# Substitutions in an antibody Fv against an HTH merR-type domain-containing protein

The target is a bacterial HTH merR-type domain-containing protein.

Target sequence: MTSAKRIRLGKGLMKVGEIAEEAGVMPSTVKFYTEEGLLDVADRTLGGYRLYDRDKTIRRVIAIRAMTSRRLSLSELRPKRN

Starting Fv, numbered sequentially along each chain: VH: QVQLVQSGAEVKKPGSSVKVSCKASGGSISRLALSWVRQAPGQGLEWMGWIDVARGKKNYAQKFQGRVIITADESSNTAYMELNSLKSEDTAVYYCAKVPALEEDGIPVPQFGILSIWGQGTMVTVSS VL: DIVLTQTPLSLPVSLGDQASISCRSSQSLVDSNGNNNLHWYLQKPGQSPKLLIYKASFQYSGVPDRFSGSGSGTDFTLKISRVEAEDLGVYFCSQGTENTPVTFGAGTKLELK

Folding the sequences together gives this model.
């Protein structure tokens, strides 16, 4: 681990791929949410790559996925009792 | 980031029609859903309808059904809202706005109640 | 159509005050996934509306942390912890889905005393 990477991770700043791995999504999903304005970019590397606040971003990715999830409860997967 | 630039202000006579354009840049309109909202002077916001270009679907507010036509031209990356049989109460600023999508397994899911990016607005004045 | 009622319609403040705006819906805005489909916009003088909060409590990108949304079902609140000059304007709540026509509250004007 480079000194720069260690310092960055110590501040809780993660790149797209690191967010994706920890949140259990594809990097393209994190990029898409960012482009849609659903995720904040907290900082950038000297090369211009996006950096995200780890805890805030992970929580938001998980919450966003739940907003459109097609995972249904047992009552929703089966006809209503009616 | 997608940007929406609308056509210029118009002055119209009662009984005529207006067609407002909304040009997208920074993204393809073929992947977007757009909503149209108007605001009469000193008044609140009134939803007119949306178009989901990717799915070829439209929905119009009941008040405007039969008078409004919302379309998209993918070759020019431009959406249009046409309002027919204009009346003085149609005097308003007309906005187009982007409906954001969430992604599920690579498939965009439009969130039709959310208007994330707005055009600058087009003033339409209807007077004799 | 779902009616949204905002209170107050006018909210005079001093800079640095906390501000609180209410939106009440004629019907529950909770969907089958448990989302509260209530959204907040700010329209500054002479500008288009801008999205602040979506799904009751989620800040749109670039919105300062002093803006927070809360509530569920039919009762929703937007709070500004410390009002700044750039926060002045008209706040609208809104709802809508693919199957429910989009409607807006009448607006709350945040203005200096």
């Amino acid at each position: 681990m480079t000194s720069a990477k260690r310092i960055r991770l110590g501040k809780g700043l993660m790149k797209v791929g690191e967010i994706a791995e920890e949140a259990g999504v594809m990097p393209s999903t994190v990029k898409f949410y960012t482009e849609e304005g659903l995720l904040d970019v907290a900082d950038r590397t000297l090369g211009g790559y996006r950096l995200y606040d780890r805890d805030k971003t992970i929580r938001r990715v998980i919450a966003i996925r739940a907003m459109t999830s097609r995972r249904l409860s047992l009552s929703e997967l089966r006809p209503k009792r009616n | 980031q997608v940007q929406l630039v609308q056509s210029g202000a118009e002055v119209k006579k009662p009984g005529s029609s207006v067609k407002v354009s909304c040009k997208a840049s920074g993204g393809s309109i073929s992947r977007l859903a757009l909503s149209w909202v108007r605001q009469a002077p000193g008044q609140g916001l009134e939803w007119m309808g949306w178009i989901d270009v990717a799915r070829g679907k439209k929905n119009y507010a009941q008040k405007f059904q039969g008078r409004v036509i919302i379309t998209a031209d993918e070759s020019s990356n431009t959406a249009y809202m046409e309002l027919n049989s204009l009346k003085s109460e149609d005097t308003a600023v007309y906005y187009c706005a982007k409906v954001p999508a969430l992604e599920e397994d690579g498939i965009p899911v439009p969130q039709f109640g959310i208007l994330s990016i707005w055009g600058q607005g087009t003033m339409v004045t209807v007077s004799s | 159509d779902i009616v949204l009622t905002q209170t107050p319609l006018s909210l005079p403040v001093s800079l640095g005050d906390q501000a609180s705006i209410s939106c009440r819906s004629s019907q529950s805005l909770v969907d089958s996934n448990g989302n509260n489909n209530l959204h907040w916009y700010l329209q500054k003088p002479g500008q288009s509306p801008k999205l602040l909060i979506y799904k009751a409590s989620f800040q749109y990108s670039g919105v300062p942390d002093r803006f927070s949304g809360s509530g569920s079902g039919t009762d929703f609140t937007l709070k500004i912890s410390r009002v700044e000059a750039e926060d002045l304007g008209v706040y609208f709540c809104s709802q809508g889905t693919e199957n429910t026509p989009v409607t807006f509250g009448a607006g709350t004007k945040l203005e200096l005393k």

Nothing here is measured in a laboratory: every structure and every outcome is a computational prediction.

## Light-chain F58→I

The first candidate places isoleucine at light-chain F58 in CDR-L2, whose ring rests against target helix residues R60, A63 and M67. It ranks far lower than its parent, the starting design, and the calculation finds no reliable placement for it on the target. Isoleucine keeps the hydrophobic character, but its shorter, β-branched shape probably cannot cover the same stretch of helix.

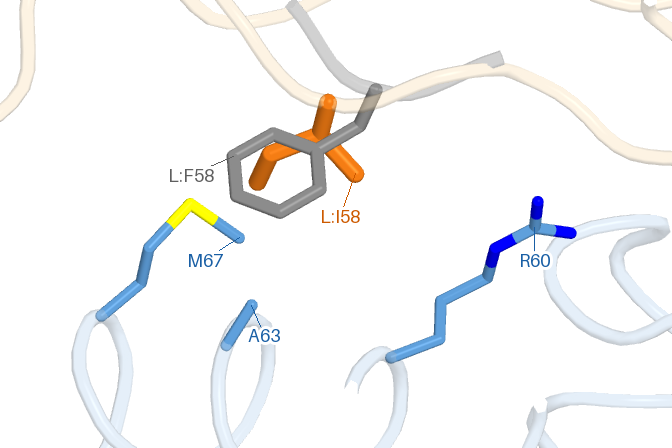
Light-chain F58→I beside target R60, A63 and M67, with the old side chain gray, the new one orange and target residues blue. In every panel, a dashed line is a polar contact in that particular model; the description keeps to bonds found in a majority of the models.

## Light-chain Y60→M

Light-chain Y60, also in CDR-L2, hydrogen-bonds to the backbone of target E36 and lies against G37. With methionine here, computed binding goes down sharply. The G37 contact survives, but the bond to E36 disappears, as does one between light-chain Y54 and target R60. A flexible thioether seems a poor stand-in for a rigid ring bearing a hydrogen-bond donor.

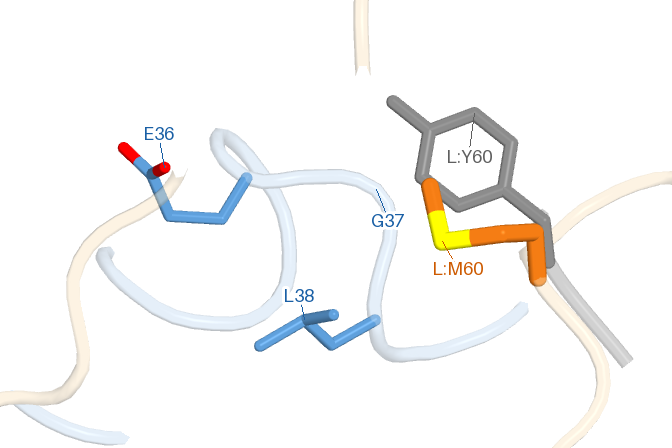
Light-chain Y60→M with target E36, G37 and L38.

## Light-chain F58→L

Leucine now replaces the light-chain phenylalanine that spans target R60, A63 and M67. The calculation strongly disfavors this candidate and yields no dependable complex. Since leucine and isoleucine fare alike, β-branching alone is not the explanation; the site more likely needs the broad, flat face of the ring.

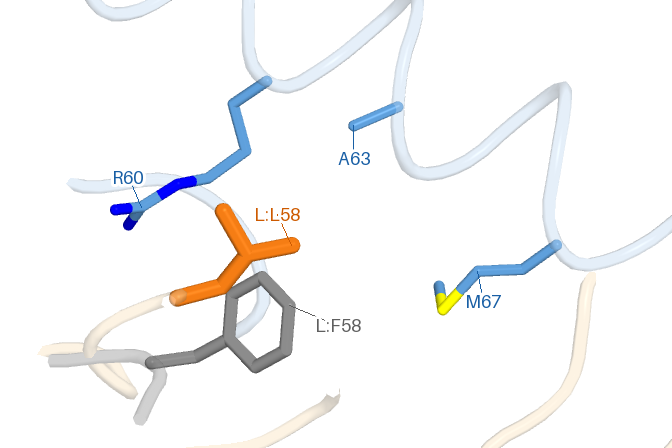
Light-chain F58→L with target R60, A63 and M67.

## Heavy-chain L102→W

In CDR-H3, heavy-chain L102 nestles against target helix residues I64, M67 and T68. Tryptophan in its place makes a much poorer predicted binder, with no trustworthy bound arrangement. The indole is presumably too large and rigid for a space that accommodates leucine.

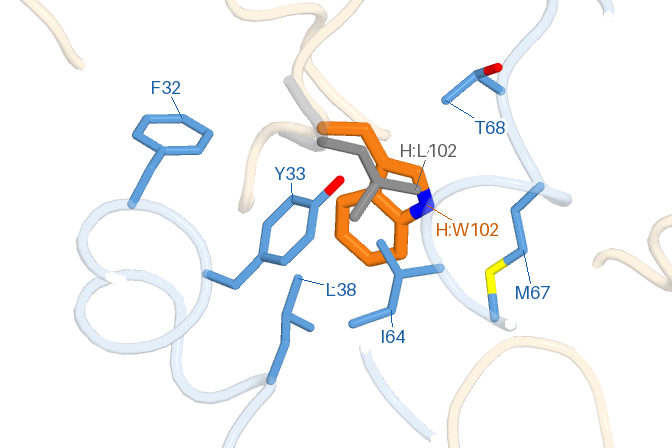
Heavy-chain L102→W among target F32, Y33, L38, I64, M67 and T68.

## Light-chain S61→Q

Light-chain S61 in CDR-L2 lies against a target loop, forming a backbone-to-backbone hydrogen bond with G37 and a side-chain bond with D40. The glutamine candidate ranks about level with the parent. It keeps its hold on G37 and gives up the D40 bond, while light-chain N33 gains a bond to the backbone of target S69. The main chain may matter more here than the side chain. Serine is retained.

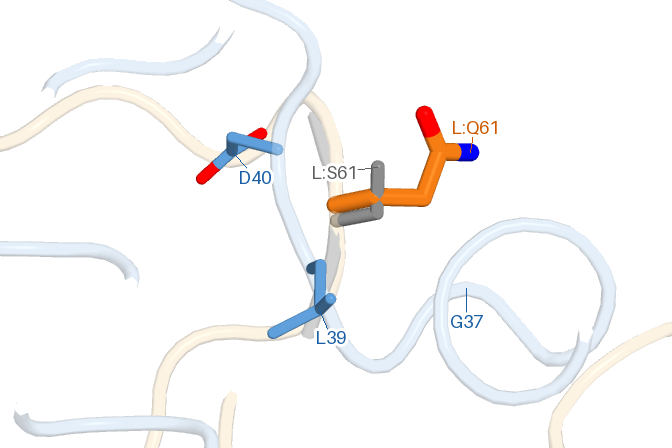
Light-chain S61→Q beside target G37, L39 and D40.

## Light-chain S32→T

This substitution adds a methyl group to light-chain S32, a CDR-L1 residue with no persistent target contact. Computed binding is essentially unchanged. Threonine also stays clear of the target, which probably explains the indifference, and the starting design remains the parent.

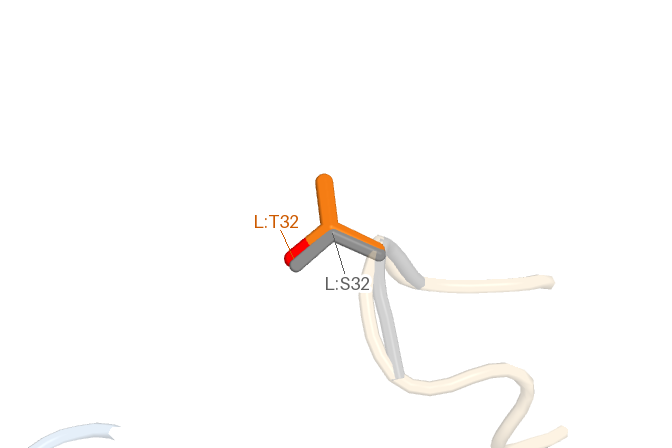
Light-chain S32→T, with the old binder overlaid on the new pose and no target residue near enough to draw.

## Heavy-chain A101→L

Heavy-chain A101 in CDR-H3 touches target F32, and its backbone hydrogen-bonds to E36 on the same helix. Enlarging it to leucine drops the candidate far down the ranking, and the complex can no longer be modelled with confidence. With the main chain so close to the helix, there is probably no room for a bulky side chain.

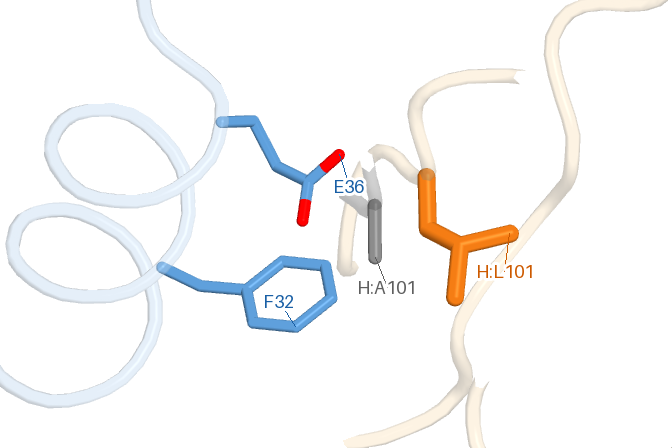
Heavy-chain A101→L against target F32 and E36.

## Heavy-chain E104→R

Heavy-chain E104 in CDR-H3 only grazes target T68, S69 and R70, where a helix gives way to a loop. Reversing its charge with arginine gives a better predicted binder. R104 lies along T68 and S69 and hydrogen-bonds to the T68 backbone. Elsewhere, light-chain N33 gains a bond to the backbone of target R70, and heavy-chain L102 loses touch with I64.

The carbonyls exposed at the C-terminal end of a helix suit a positively charged donor, which may explain why arginine does better than glutamate despite the nearby target R70. This candidate becomes the parent.

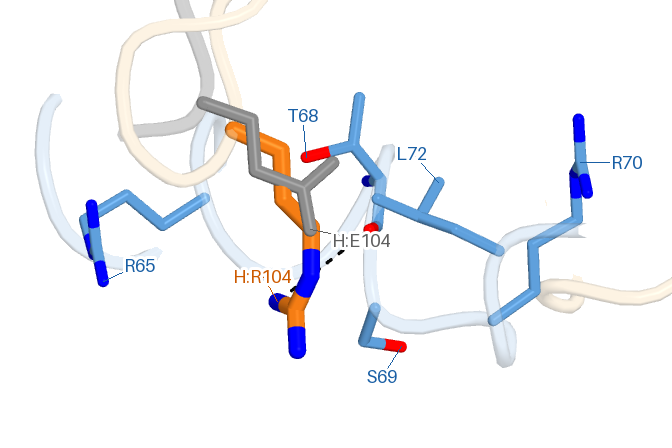
Heavy-chain E104→R near target R65, T68, S69, R70 and L72, with the old binder overlaid on the new pose.

## Light-chain N33→E

In the new parent, light-chain N33 of CDR-L1 contacts target M67 and R70 and hydrogen-bonds to the backbone of both. Glutamate here is disfavored by the calculation. It keeps the R70 interactions but loses M67, and no salt bridge appears. An asparagine amide can donate a hydrogen bond to a backbone carbonyl, whereas a carboxylate cannot, which likely accounts for the decline.

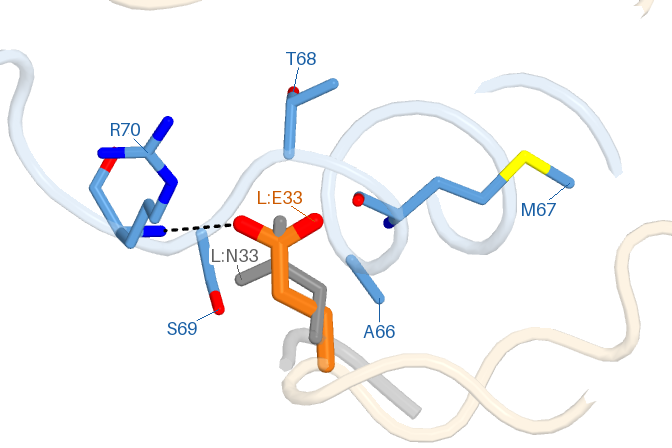
Light-chain N33→E beside the target segment from A66 to R70.

## Heavy-chain A101→S

Serine adds a hydroxyl to heavy-chain A101, the residue that meets target F32 and bonds through its backbone to E36. The ranking scarcely moves. Both interactions persist, and the hydroxyl finds no new target partner. Taken with the leucine result, this suggests that size matters more than polarity here. Alanine stays.

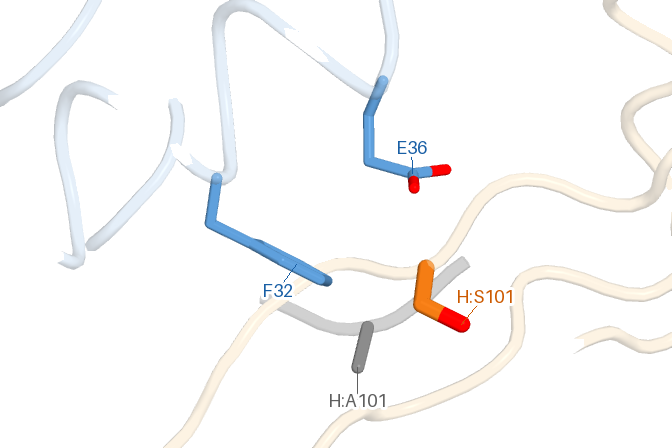
Heavy-chain A101→S against target F32 and E36.

## Light-chain Q59→W

Light-chain Q59 in CDR-L2 engages target R60 through a backbone hydrogen bond. When it becomes tryptophan, computed binding goes down. Yet the bond remains, and the indole adds contact with R60. These contacts do not explain the result, but they show that touching more of the target need not improve a prediction.

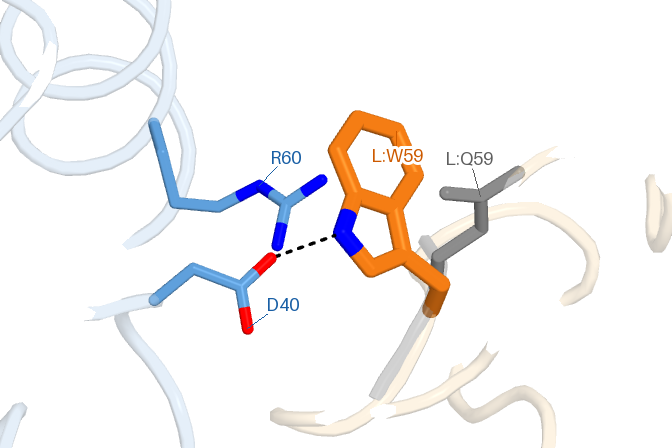
Light-chain Q59→W with target D40 and R60.

## Heavy-chain R104→Y

Tyrosine replaces heavy-chain R104, which runs along target T68 and S69 and bonds to the T68 backbone. The candidate ranks lower than the parent. Its ring touches T68 and R70 without making that bond.

Other contacts shift too. Heavy-chain L102 reaches target Y33 and light-chain Y60 reaches L38, but heavy-chain A101 loses its bond to E36, heavy-chain V109 leaves T68, and light-chain N33 rests less closely on M67. A long, flexible, positive side chain appears to suit this helix end better than a neutral ring.

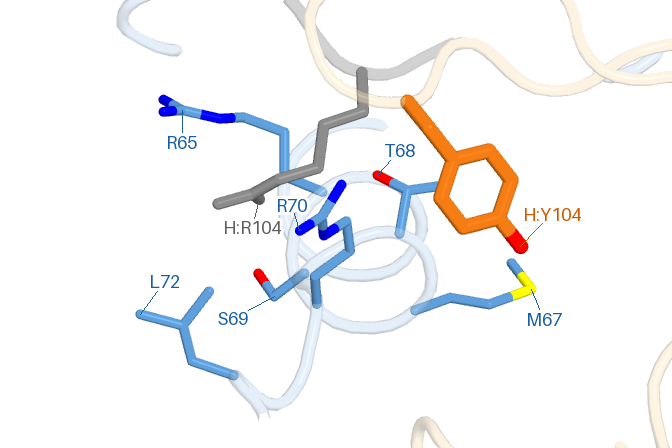
Heavy-chain R104→Y with target R65, M67, T68, S69, R70 and L72.

## Heavy-chain K98→P

Heavy-chain K98, at the base of CDR-H3, forms a salt bridge with target E36. Proline at this position is heavily disfavored, and the calculation settles on no credible binding mode. The substitution both removes the charge and constrains the backbone, so the lost salt bridge, a distorted loop or both could be responsible.

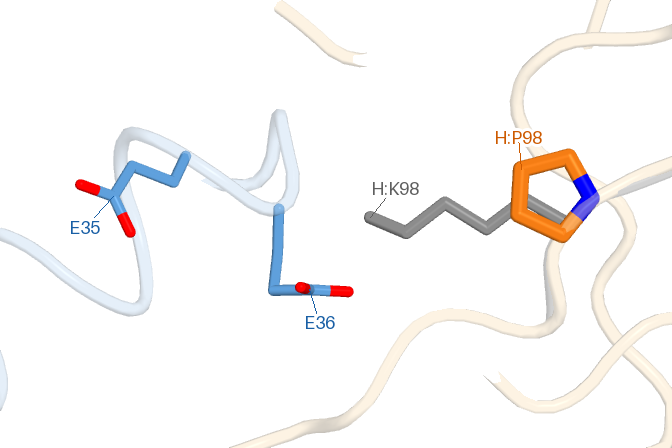
Heavy-chain K98→P near target E35 and E36, with the variant overlaid on the earlier design's pose.

## Heavy-chain E103→L

Heavy-chain E103 in CDR-H3 hydrogen-bonds to target T29, leans on F32 and bonds through its backbone to Y33. With leucine, computed binding goes up. The T29 hydrogen bond is gone, but L103 fits against T29, F32 and Y33, keeps the backbone bond to Y33 and adds one to T68. Heavy-chain P108 now touches target F32 and light-chain Y60 touches L38, while heavy-chain V109 leaves T68.

This largely aromatic patch probably prefers a nonpolar partner to a carboxylate, which is costly to strip of water. The candidate becomes the parent, carrying both L103 and R104.

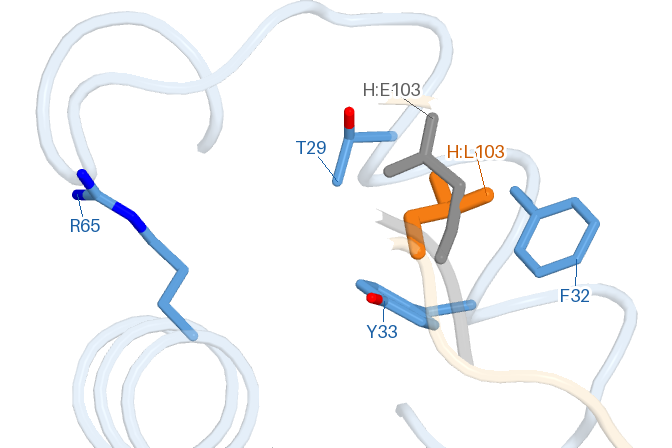
Heavy-chain E103→L with target T29, F32, Y33 and R65.

## Heavy-chain P108→E

Glutamate replaces heavy-chain P108, a CDR-H3 residue now in contact with target F32. The candidate is neither a better nor a poorer predicted binder to any clear degree. E108 still touches F32, heavy-chain R104 makes contact with target S69, and heavy-chain R55 comes near the like-charged target R78. The F32 contact does not seem to require proline, though the parent keeps it.

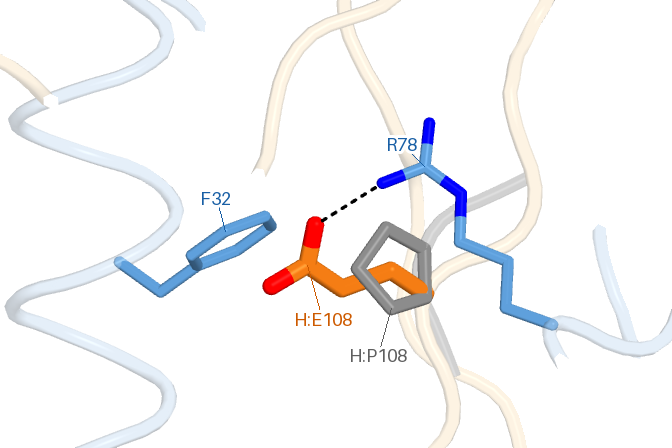
Heavy-chain P108→E with target F32 and R78.

## The resulting design

The best design overall carries heavy-chain E103→L/E104→R and ranks far higher than the starting Fv, with a confidently predicted interface.

Final sequence: VH: QVQLVQSGAEVKKPGSSVKVSCKASGGSISRLALSWVRQAPGQGLEWMGWIDVARGKKNYAQKFQGRVIITADESSNTAYMELNSLKSEDTAVYYCAKVPALLRDGIPVPQFGILSIWGQGTMVTVSS VL: DIVLTQTPLSLPVSLGDQASISCRSSQSLVDSNGNNNLHWYLQKPGQSPKLLIYKASFQYSGVPDRFSGSGSGTDFTLKISRVEAEDLGVYFCSQGTENTPVTFGAGTKLELK

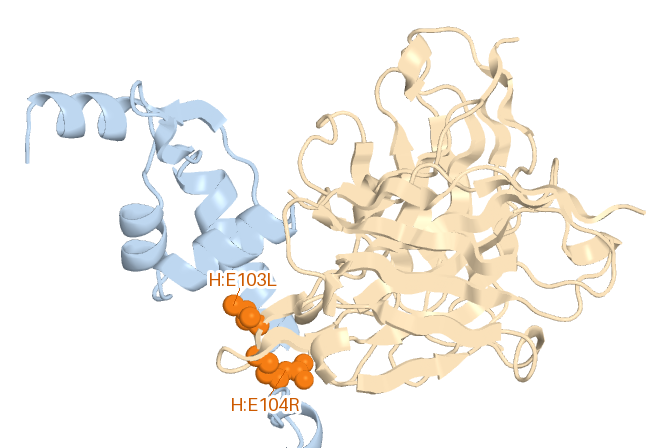
The final complex, with the target pale blue, the binder pale orange and side chains that differ from the start as orange spheres.

## What the predictions favor against this target

In CDR-H3, the predictions favor nonpolar side chains of the right size against target T29, F32, Y33, M67 and T68: leucine at heavy-chain 102 and 103, and a small alanine or serine at 101. They also favor keeping heavy-chain K98, which pairs with target E36. At heavy-chain 104, arginine is preferred to glutamate or tyrosine, although in the final model it rests on T68 without its earlier hydrogen bond and lies near the like-charged R70.

On the light chain, the calculation favors the F58 ring across target R60, A63 and M67, the Y60 hydroxyl at the E36 backbone, and the N33 amide at the M67 and R70 backbone. Light-chain N35, Y54 and K55 also gather around target M67, but their importance is untested. Light-chain 32 and 61 and heavy-chain 108 tolerate the substitutions tried without a clear gain.

The predictions argue against extra bulk at heavy-chain 101 and 102 or light-chain 59, trading the rings at light-chain 58 and 60 for nonaromatic side chains, proline at heavy-chain 98, and glutamate at heavy-chain 103 and 104 or light-chain 33.